Designing a minibinder against a Bacillales maturase

Target maturase sequence: MKEKIRFITNPVWSLSMDERIRKLNQYLMGWIGYFALADAKKILQFTEEWIRRRLRLCLWSQWKRVRTGYRELRSLGLSHVHAIETANTRKGAWRTTKTPQIHKALGVAYWQQQGLKSLVQRYSVIRQA

Starting binder sequence: DLREIIRLLNKASNKFEDVYDEFEEAKESGKLDKETAEKLIDRVDDYIDALLEMAKIINEELQ

Structure prediction before any mutation:
């Protein structure tokens, strides 16, 4: 499972964010039935957090230029100061995905609006049935 | 061939992501002092970026 997620969320490939989300939804919803046979809620919570971090990595990688990063961060609600600091970061991409500004701007609500399905919600529905 | 090199670079990058997260955990749990952990984190962070950059350069050559 982890290898497939890393393949879909590898920033080297030129997949659109919409296509990455579609592939993730398809793959993960196909596997959710196996996890519902076990007590796996904590593992799925960790996996969801990790997937969102990988998606932040992909989106950050698409903002190749400082000007693009600044513009996108301002549109997500960051102040001028925070957007300029984040866009000019010397931190690596993997570290940047956990910075407070990136984590908050591209959090659970953002990815839900982009169509990412919740593993934990689906797991809970199946377990109650 | 060049696609095999990309696969190896991506595999290495994935391993260093795991190493990065282990150093963060060691910092947070107190197993490493904060100053030492930050130096290790900084180094691994640079390695991840370098590996991804090399993979991107090679991938662009194949296009």
């Amino acid at each position: 499972m982890k290898e497939k997620i890393r393949f879909i969320t590898n920033p080297v490939w030129s997949l659109s964010m919409d296509e990455r989300i579609r592939k993730l939804n398809q793959y993960l919803m196909g596997w959710i039935g196996y996890f519902a046979l076990a007590d796996a809620k904590k593992i799925l919570q960790f996996t969801e957090e990790w997937i969102r971090r990988r998606l932040r990595l992909c989106l950050w990688s698409q903002w190749k230029r400082v000007r693009t990063g600044y513009r996108e961060l301002r549109s997500l609600g960051l102040s001028h100061v925070h957007a300029i600091e984040t866009a000019n970061t010397r931190k690596g991409a993997w570290r940047t995905t956990k910075t407070p500004q990136i984590h908050k701007a591209l959090g659970v609500a953002y990815w839900q609006q982009q169509g990412l399905k919740s593993l934990v919600q689906r797991y809970s529905v199946i377990r109650q049935a | 061939d060049l696609r095999e090199i990309i696969r190896l670079l991506n595999k290495a990058s994935n391993k260093f992501e795991d190493v990065y997260d282990e150093f963060e955990e060691a910092k947070e749990s107190g197993k490493l002092d904060k100053e030492t952990a930050e130096k290790l984190i900084d180094r691994v962070d640079d390695y991840i970026d370098a590996l991804l950059e090399m993979a991107k350069i090679i991938n662009e050559e194949l296009q």

Binding was never measured, so all the structures and effects described here are computational predictions.

1. The predicted effect of Glu38→Lys, in the binder's second helix, was strongly negative. Glu38 had formed a salt bridge with target Arg95, and the mutant could not be placed reliably on the target. Reversing the charge probably turned an attraction into a repulsion, and the starting binder remained the parent sequence.

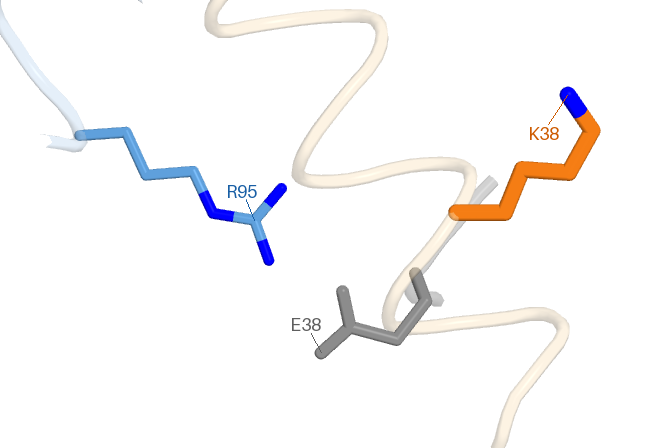
Glu38→Lys overlaid on the parent pose beside target Arg95, with the old side chain gray, the new one orange and the target residue blue. These views use one predicted model apiece and draw its polar contacts as dashes; a bond that most other predictions lack is treated as absent in the text.

2. Tyr20→Phe, in the first helix, made the modelled interaction much weaker. The tyrosine had rested against target Trp94 and Arg95, whereas the mutant had no dependable binding mode. Phenylalanine keeps the ring and lacks only the hydroxyl, which suggests that this polar group mattered beside the arginine, though the parent showed no steady hydrogen bond from it.

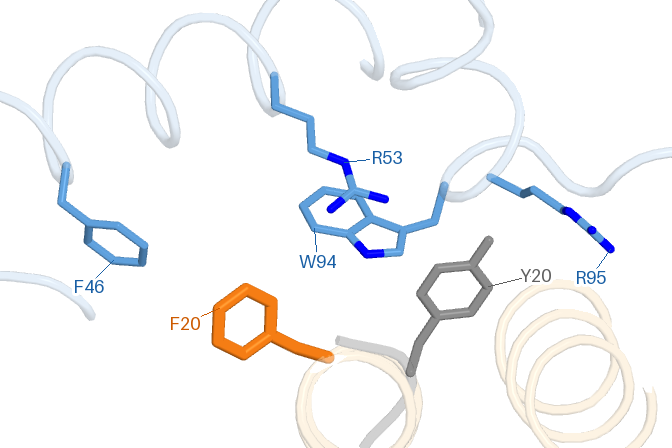
Tyr20→Phe overlaid on the parent pose, with target Phe46, Arg53, Trp94 and Arg95.

3. With Asp45→Glu in the second helix, the mutant was expected to be a far weaker binder. Asp45 had hydrogen-bonded to the backbone of target Gly92 while fitting against Gly92 and Arg95. No convincing complex emerged with glutamate. Since the charge was unchanged, the extra methylene probably carried the carboxylate past its backbone partner.

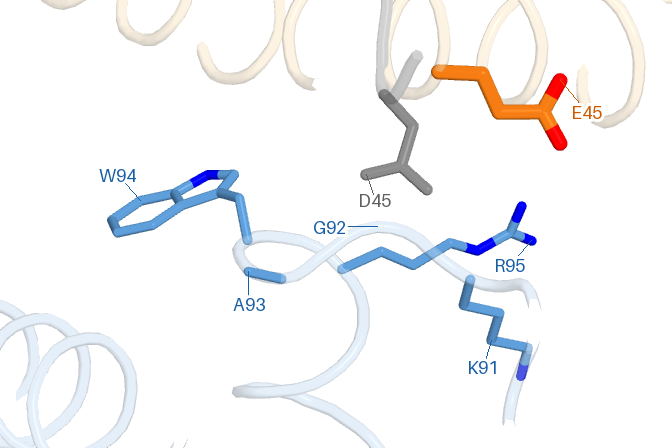
Asp45→Glu overlaid on the parent pose, with target Lys91 through Arg95.

4. Asp46→Lys, in the second helix, had a positive predicted effect. The aspartate had made no lasting contact with the target, but the longer lysine reached the backbone of target Arg90 and donated a hydrogen bond. Elsewhere, binder Asn10 gained a hydrogen bond to target Asn10, binder Glu17 a salt bridge to target Arg6, and binder Asp45 a hydrogen bond to the target's Arg95 backbone. Together these apparently outweighed the lost salt bridge between binder Asp42 and target Arg95. This mutant became the parent sequence.

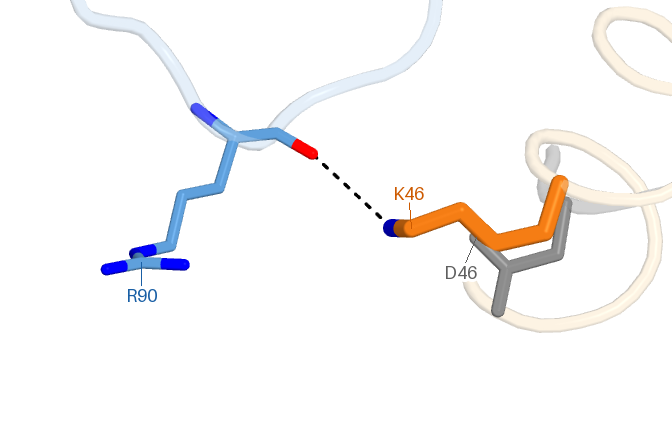
Asp46→Lys with target Arg90.

5. The modelled interaction became much weaker with Asp45→Trp. Aspartate's hydrogen bonds to the backbone of target Gly92 and Arg95 gave way to an uncertain placement of the whole binder. An indole cannot accept those bonds and was probably too bulky for the site.

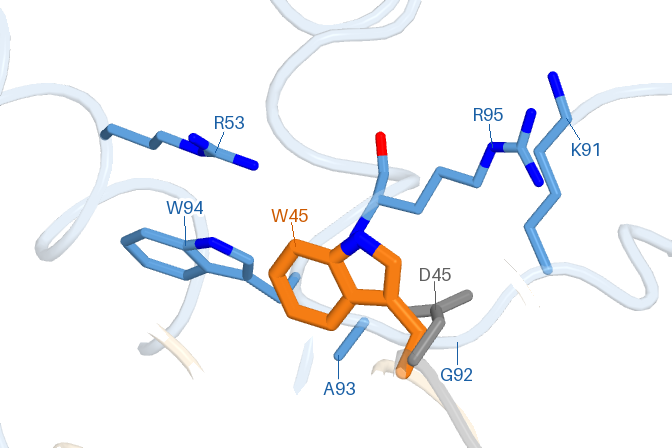
Asp45→Trp overlaid on the parent pose, with target Arg53 and Lys91 through Arg95.

6. For Asp45→Val, the predicted effect was strongly negative, and again no reliable complex was found. Valine is much closer to aspartate in size but has no side-chain hydrogen-bond acceptor, so excess bulk alone seemed unlikely to explain the sensitivity of this position.

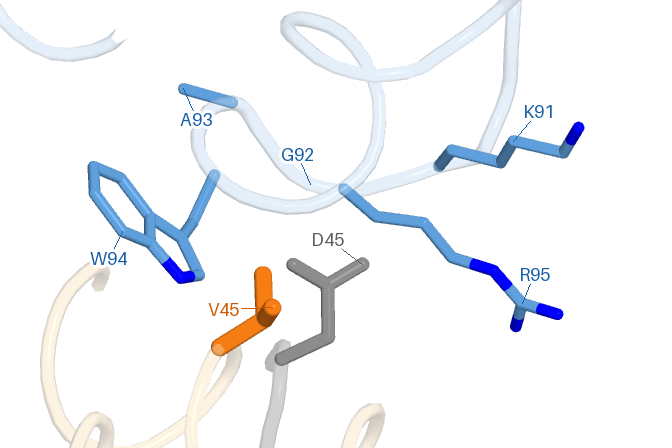
Asp45→Val overlaid on the parent pose, with target Lys91 through Arg95.

7. Leu52→Tyr, in the second helix, was expected to give a stronger binder. Leucine had touched only target Pro11. Tyrosine kept that contact, extended to target Val12 and Leu57, and hydrogen-bonded to target Arg54. A ring with a polar tip seemed well suited to this hydrophobic patch bordered by an arginine. The mutation was carried forward, although binder Glu17 and Glu24 lost their salt bridges to target Arg6 and Lys98, respectively, and binder Asp45 lost its bond to the target's Arg95 backbone.

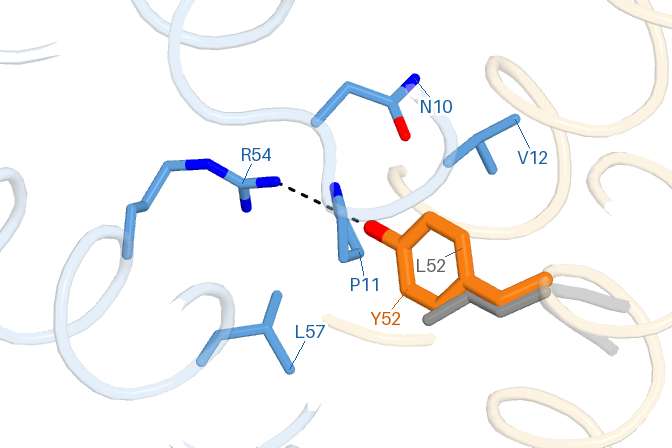
Leu52→Tyr with target Asn10, Pro11, Val12, Arg54 and Leu57.

8. Asp45→Gly weakened the modelled interaction greatly. Glycine only grazed target Trp94 and Arg95, and the hydrogen bond from this position to target Gly92 was gone. Binder Asp49 picked up a bond to that backbone, but binder Lys46 now lay near the like charge of target Arg95, and binder Asn10, Tyr20 and Asp21 all lost contacts. Asp45 therefore appeared to help align the wider interface.

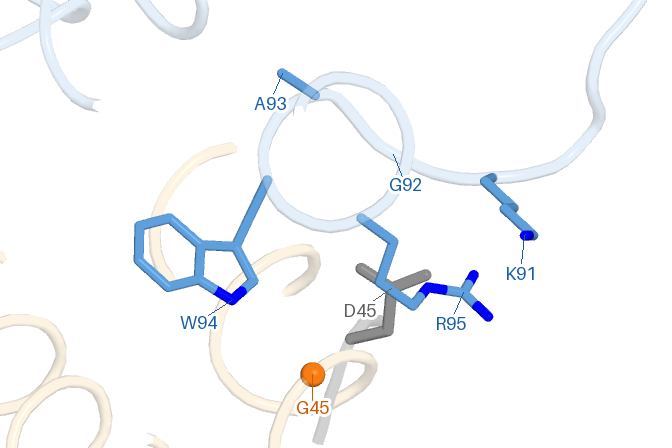
Asp45→Gly with target Lys91 through Arg95.

9. The predicted effect of Tyr52→Trp was negative. Tryptophan still lay against target Pro11 and Val12 and added target Asn10, but it gave up the contact with target Leu57 and the hydrogen bond to target Arg54. Tyrosine's shape and hydroxyl probably counted for more than a larger aromatic surface, and Tyr52 stayed.

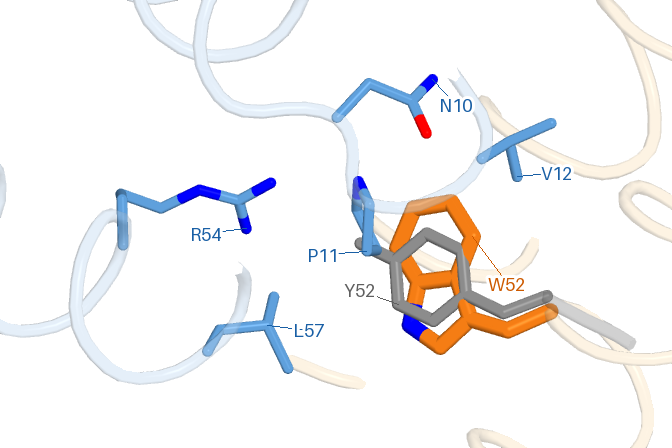
Tyr52→Trp with target Asn10, Pro11, Val12, Arg54 and Leu57.

10. Asp21→Leu, in the first helix, was expected to make a much weaker binder. Asp21 had formed a salt bridge with target Arg53 and a hydrogen bond with target Trp94. Leucine can do neither, and it settled against target Trp50 as the binder shifted. Binder Tyr20 and Asp45 took over contact with target Arg53, but other contacts were lost, including that of binder Ile6 with target Trp13.

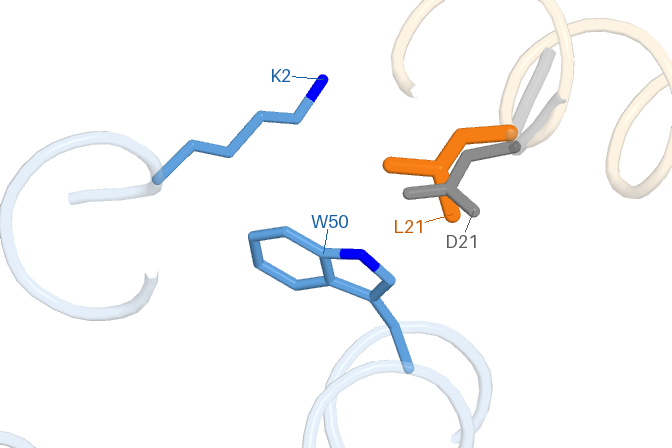
Asp21→Leu with the parent binder overlaid on the new pose, showing target Lys2 and Trp50.

11. Asn59→Trp, near the end of the second helix, left the modelled interaction about the same. Both side chains leaned on target Val12 and Trp13. Binder Glu24 regained its salt bridge to target Lys98, while binder Tyr52 lost touch with target Val12. The larger ring brought no evident benefit and was not kept.

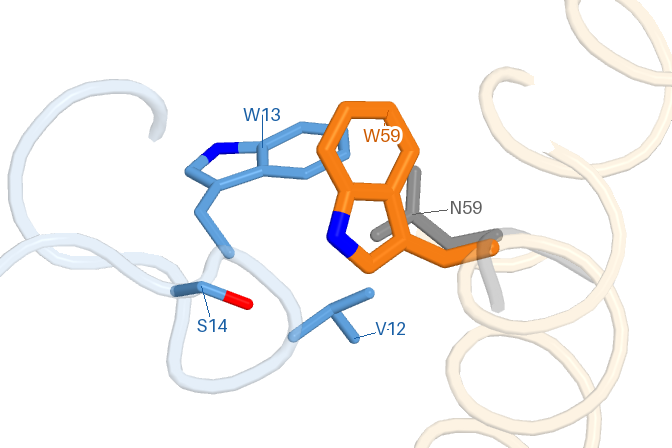
Asn59→Trp with target Val12, Trp13 and Ser14.

12. The predicted effect of Glu38→Gln was roughly neutral. The salt bridge to target Arg95 dwindled to a glancing contact, and binder Ile41 also lost touch with that arginine. However, binder Asp42 now paired with target Arg95, and binder Glu24 with target Lys98. A neighbouring acid could apparently cover for a neutral residue at position 38, though not for the positive lysine tried earlier. The parent sequence kept Glu38.

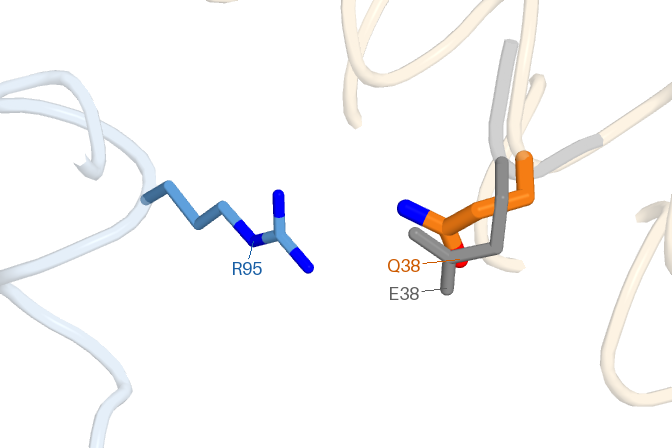
Glu38→Gln with target Arg95.

13. With Glu24→Gln in the first helix, predicted binding was essentially unchanged. Neither side chain held a steady target contact, although binder Ile41 slipped away from target Arg95. The salt bridge from Glu24 to target Lys98, which came and went in other mutants, was probably dispensable. This mutation was not carried forward.

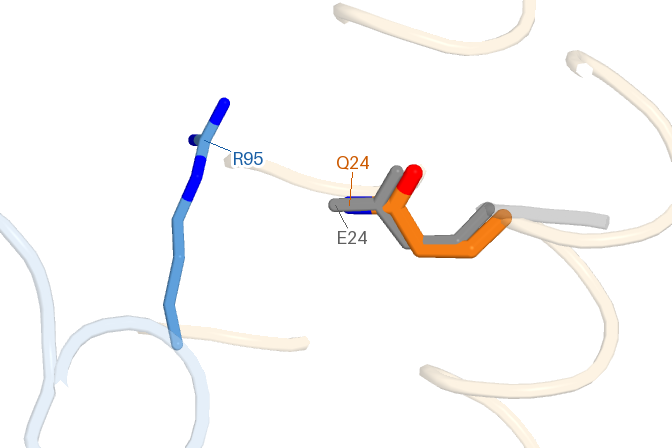
Glu24→Gln with target Arg95.

14. Asp21→Ala had a strongly negative predicted effect. Without the carboxylate that had engaged target Arg53 and Trp94, the binder found no well-defined position. Both small alanine and larger leucine had now fared badly, pointing to the lost polar bonds as the likely cause.

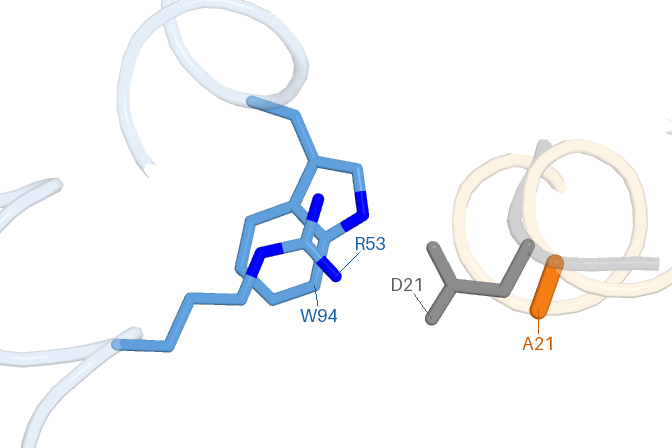
Asp21→Ala overlaid on the parent pose, with target Arg53 and Trp94.

15. The mutant carrying Asn10→Leu in the first helix was expected to bind about as well as the parent sequence. It traded a hydrogen bond to target Asn10 for packing against target Asn10, Val12 and Trp13, while binder Tyr52 and Ala55 drew away from Val12. Gains and losses seemed to cancel, and the asparagine stayed.

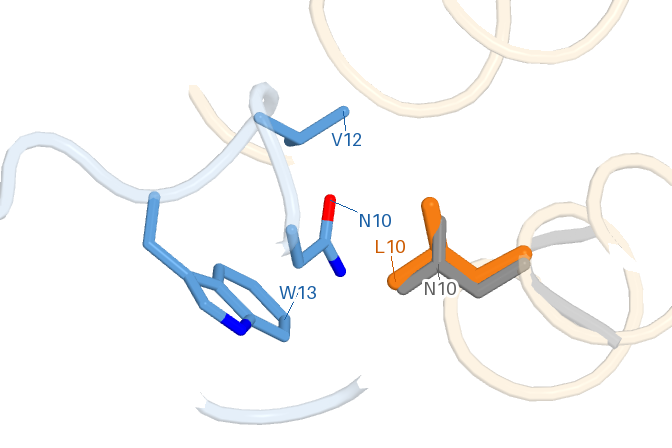
Binder Asn10→Leu with target Asn10, Val12 and Trp13.

16. Asn14→Tyr, in the first helix, made the modelled interaction stronger. Asparagine had simply rested against target Arg6. Tyrosine preserved that packing and added hydrogen bonds to the Arg6 backbone and to target Asn10. Its greater reach probably brought these polar partners within range, and the mutation joined the parent sequence.

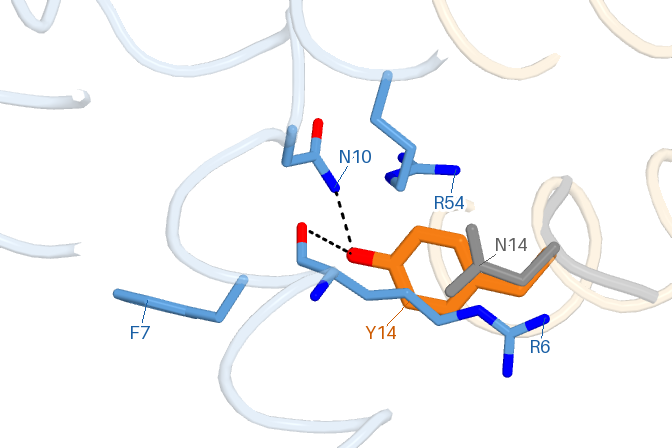
Asn14→Tyr with target Arg6, Phe7, Asn10 and Arg54.

17. Asn59→Tyr made little difference to predicted binding and was not kept. Tyrosine met the same target residues as asparagine, Val12 and Trp13, and binder Glu24 again paired with target Lys98. As with tryptophan, an aromatic ring here found no new partner.

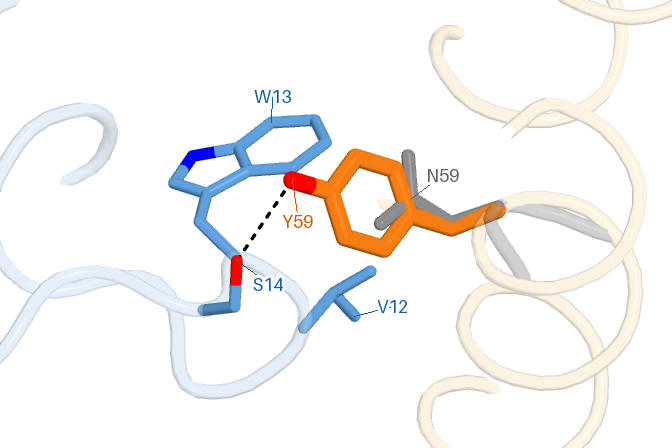
Asn59→Tyr with target Val12, Trp13 and Ser14.

18. For Leu51→Phe, in the second helix, the predicted effect was about neutral. Neither residue made sustained contact with the target, which probably explains the indifference, and the parent sequence was retained.

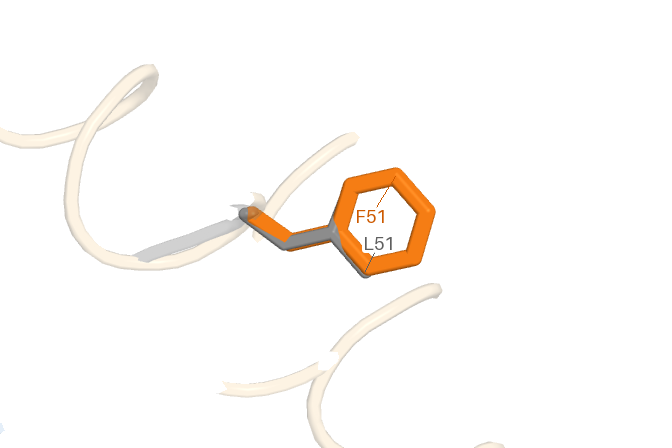
Leu51→Phe, with no target residue close enough to be drawn.

The best design combined Asn14→Tyr + Asp46→Lys + Leu52→Tyr. It had a confidently modelled interface and was expected to be a far stronger binder than the starting sequence.

Final binder sequence: DLREIIRLLNKASYKFEDVYDEFEEAKESGKLDKETAEKLIDRVDKYIDALYEMAKIINEELQ

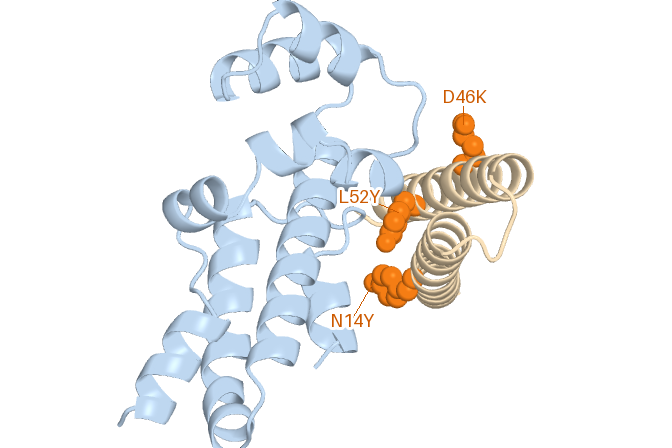
The final complex, with the target pale blue, the binder pale orange and the side chains of binder Tyr14, Lys46 and Tyr52 as orange spheres.

Overall, the predictions favored precisely placed acids against this arginine-rich surface. Binder Asp21 engaged target Arg53 and Trp94, binder Asp45 engaged the target backbone at Gly92 and Arg95, and neither tolerated any replacement tried. Binder Glu17, Asp18 and Glu38 paired with target Arg54, Arg6 and Arg95, respectively, although the first two were never varied and position 38 also accepted glutamine. Acid was not preferred everywhere: lysine did better at binder position 46, even though its bond to target Arg90 did not persist in the final model.

The models also favored tyrosine wherever a ring could pack and a hydroxyl could bond. In the final complex, that meant binder Tyr14 at target Arg6 and Asn10, binder Tyr20 at target Trp94 and Arg95, and binder Tyr52 at target Pro11, Val12, Leu57 and Arg54. The mutations tried at binder positions 10, 24, 51 and 59 offered no clear predicted gain. The changes to avoid, according to the predictions, were a positive charge at position 38, phenylalanine at 20, tryptophan at 52, a nonpolar residue at 21, and replacing Asp45, even with glutamate.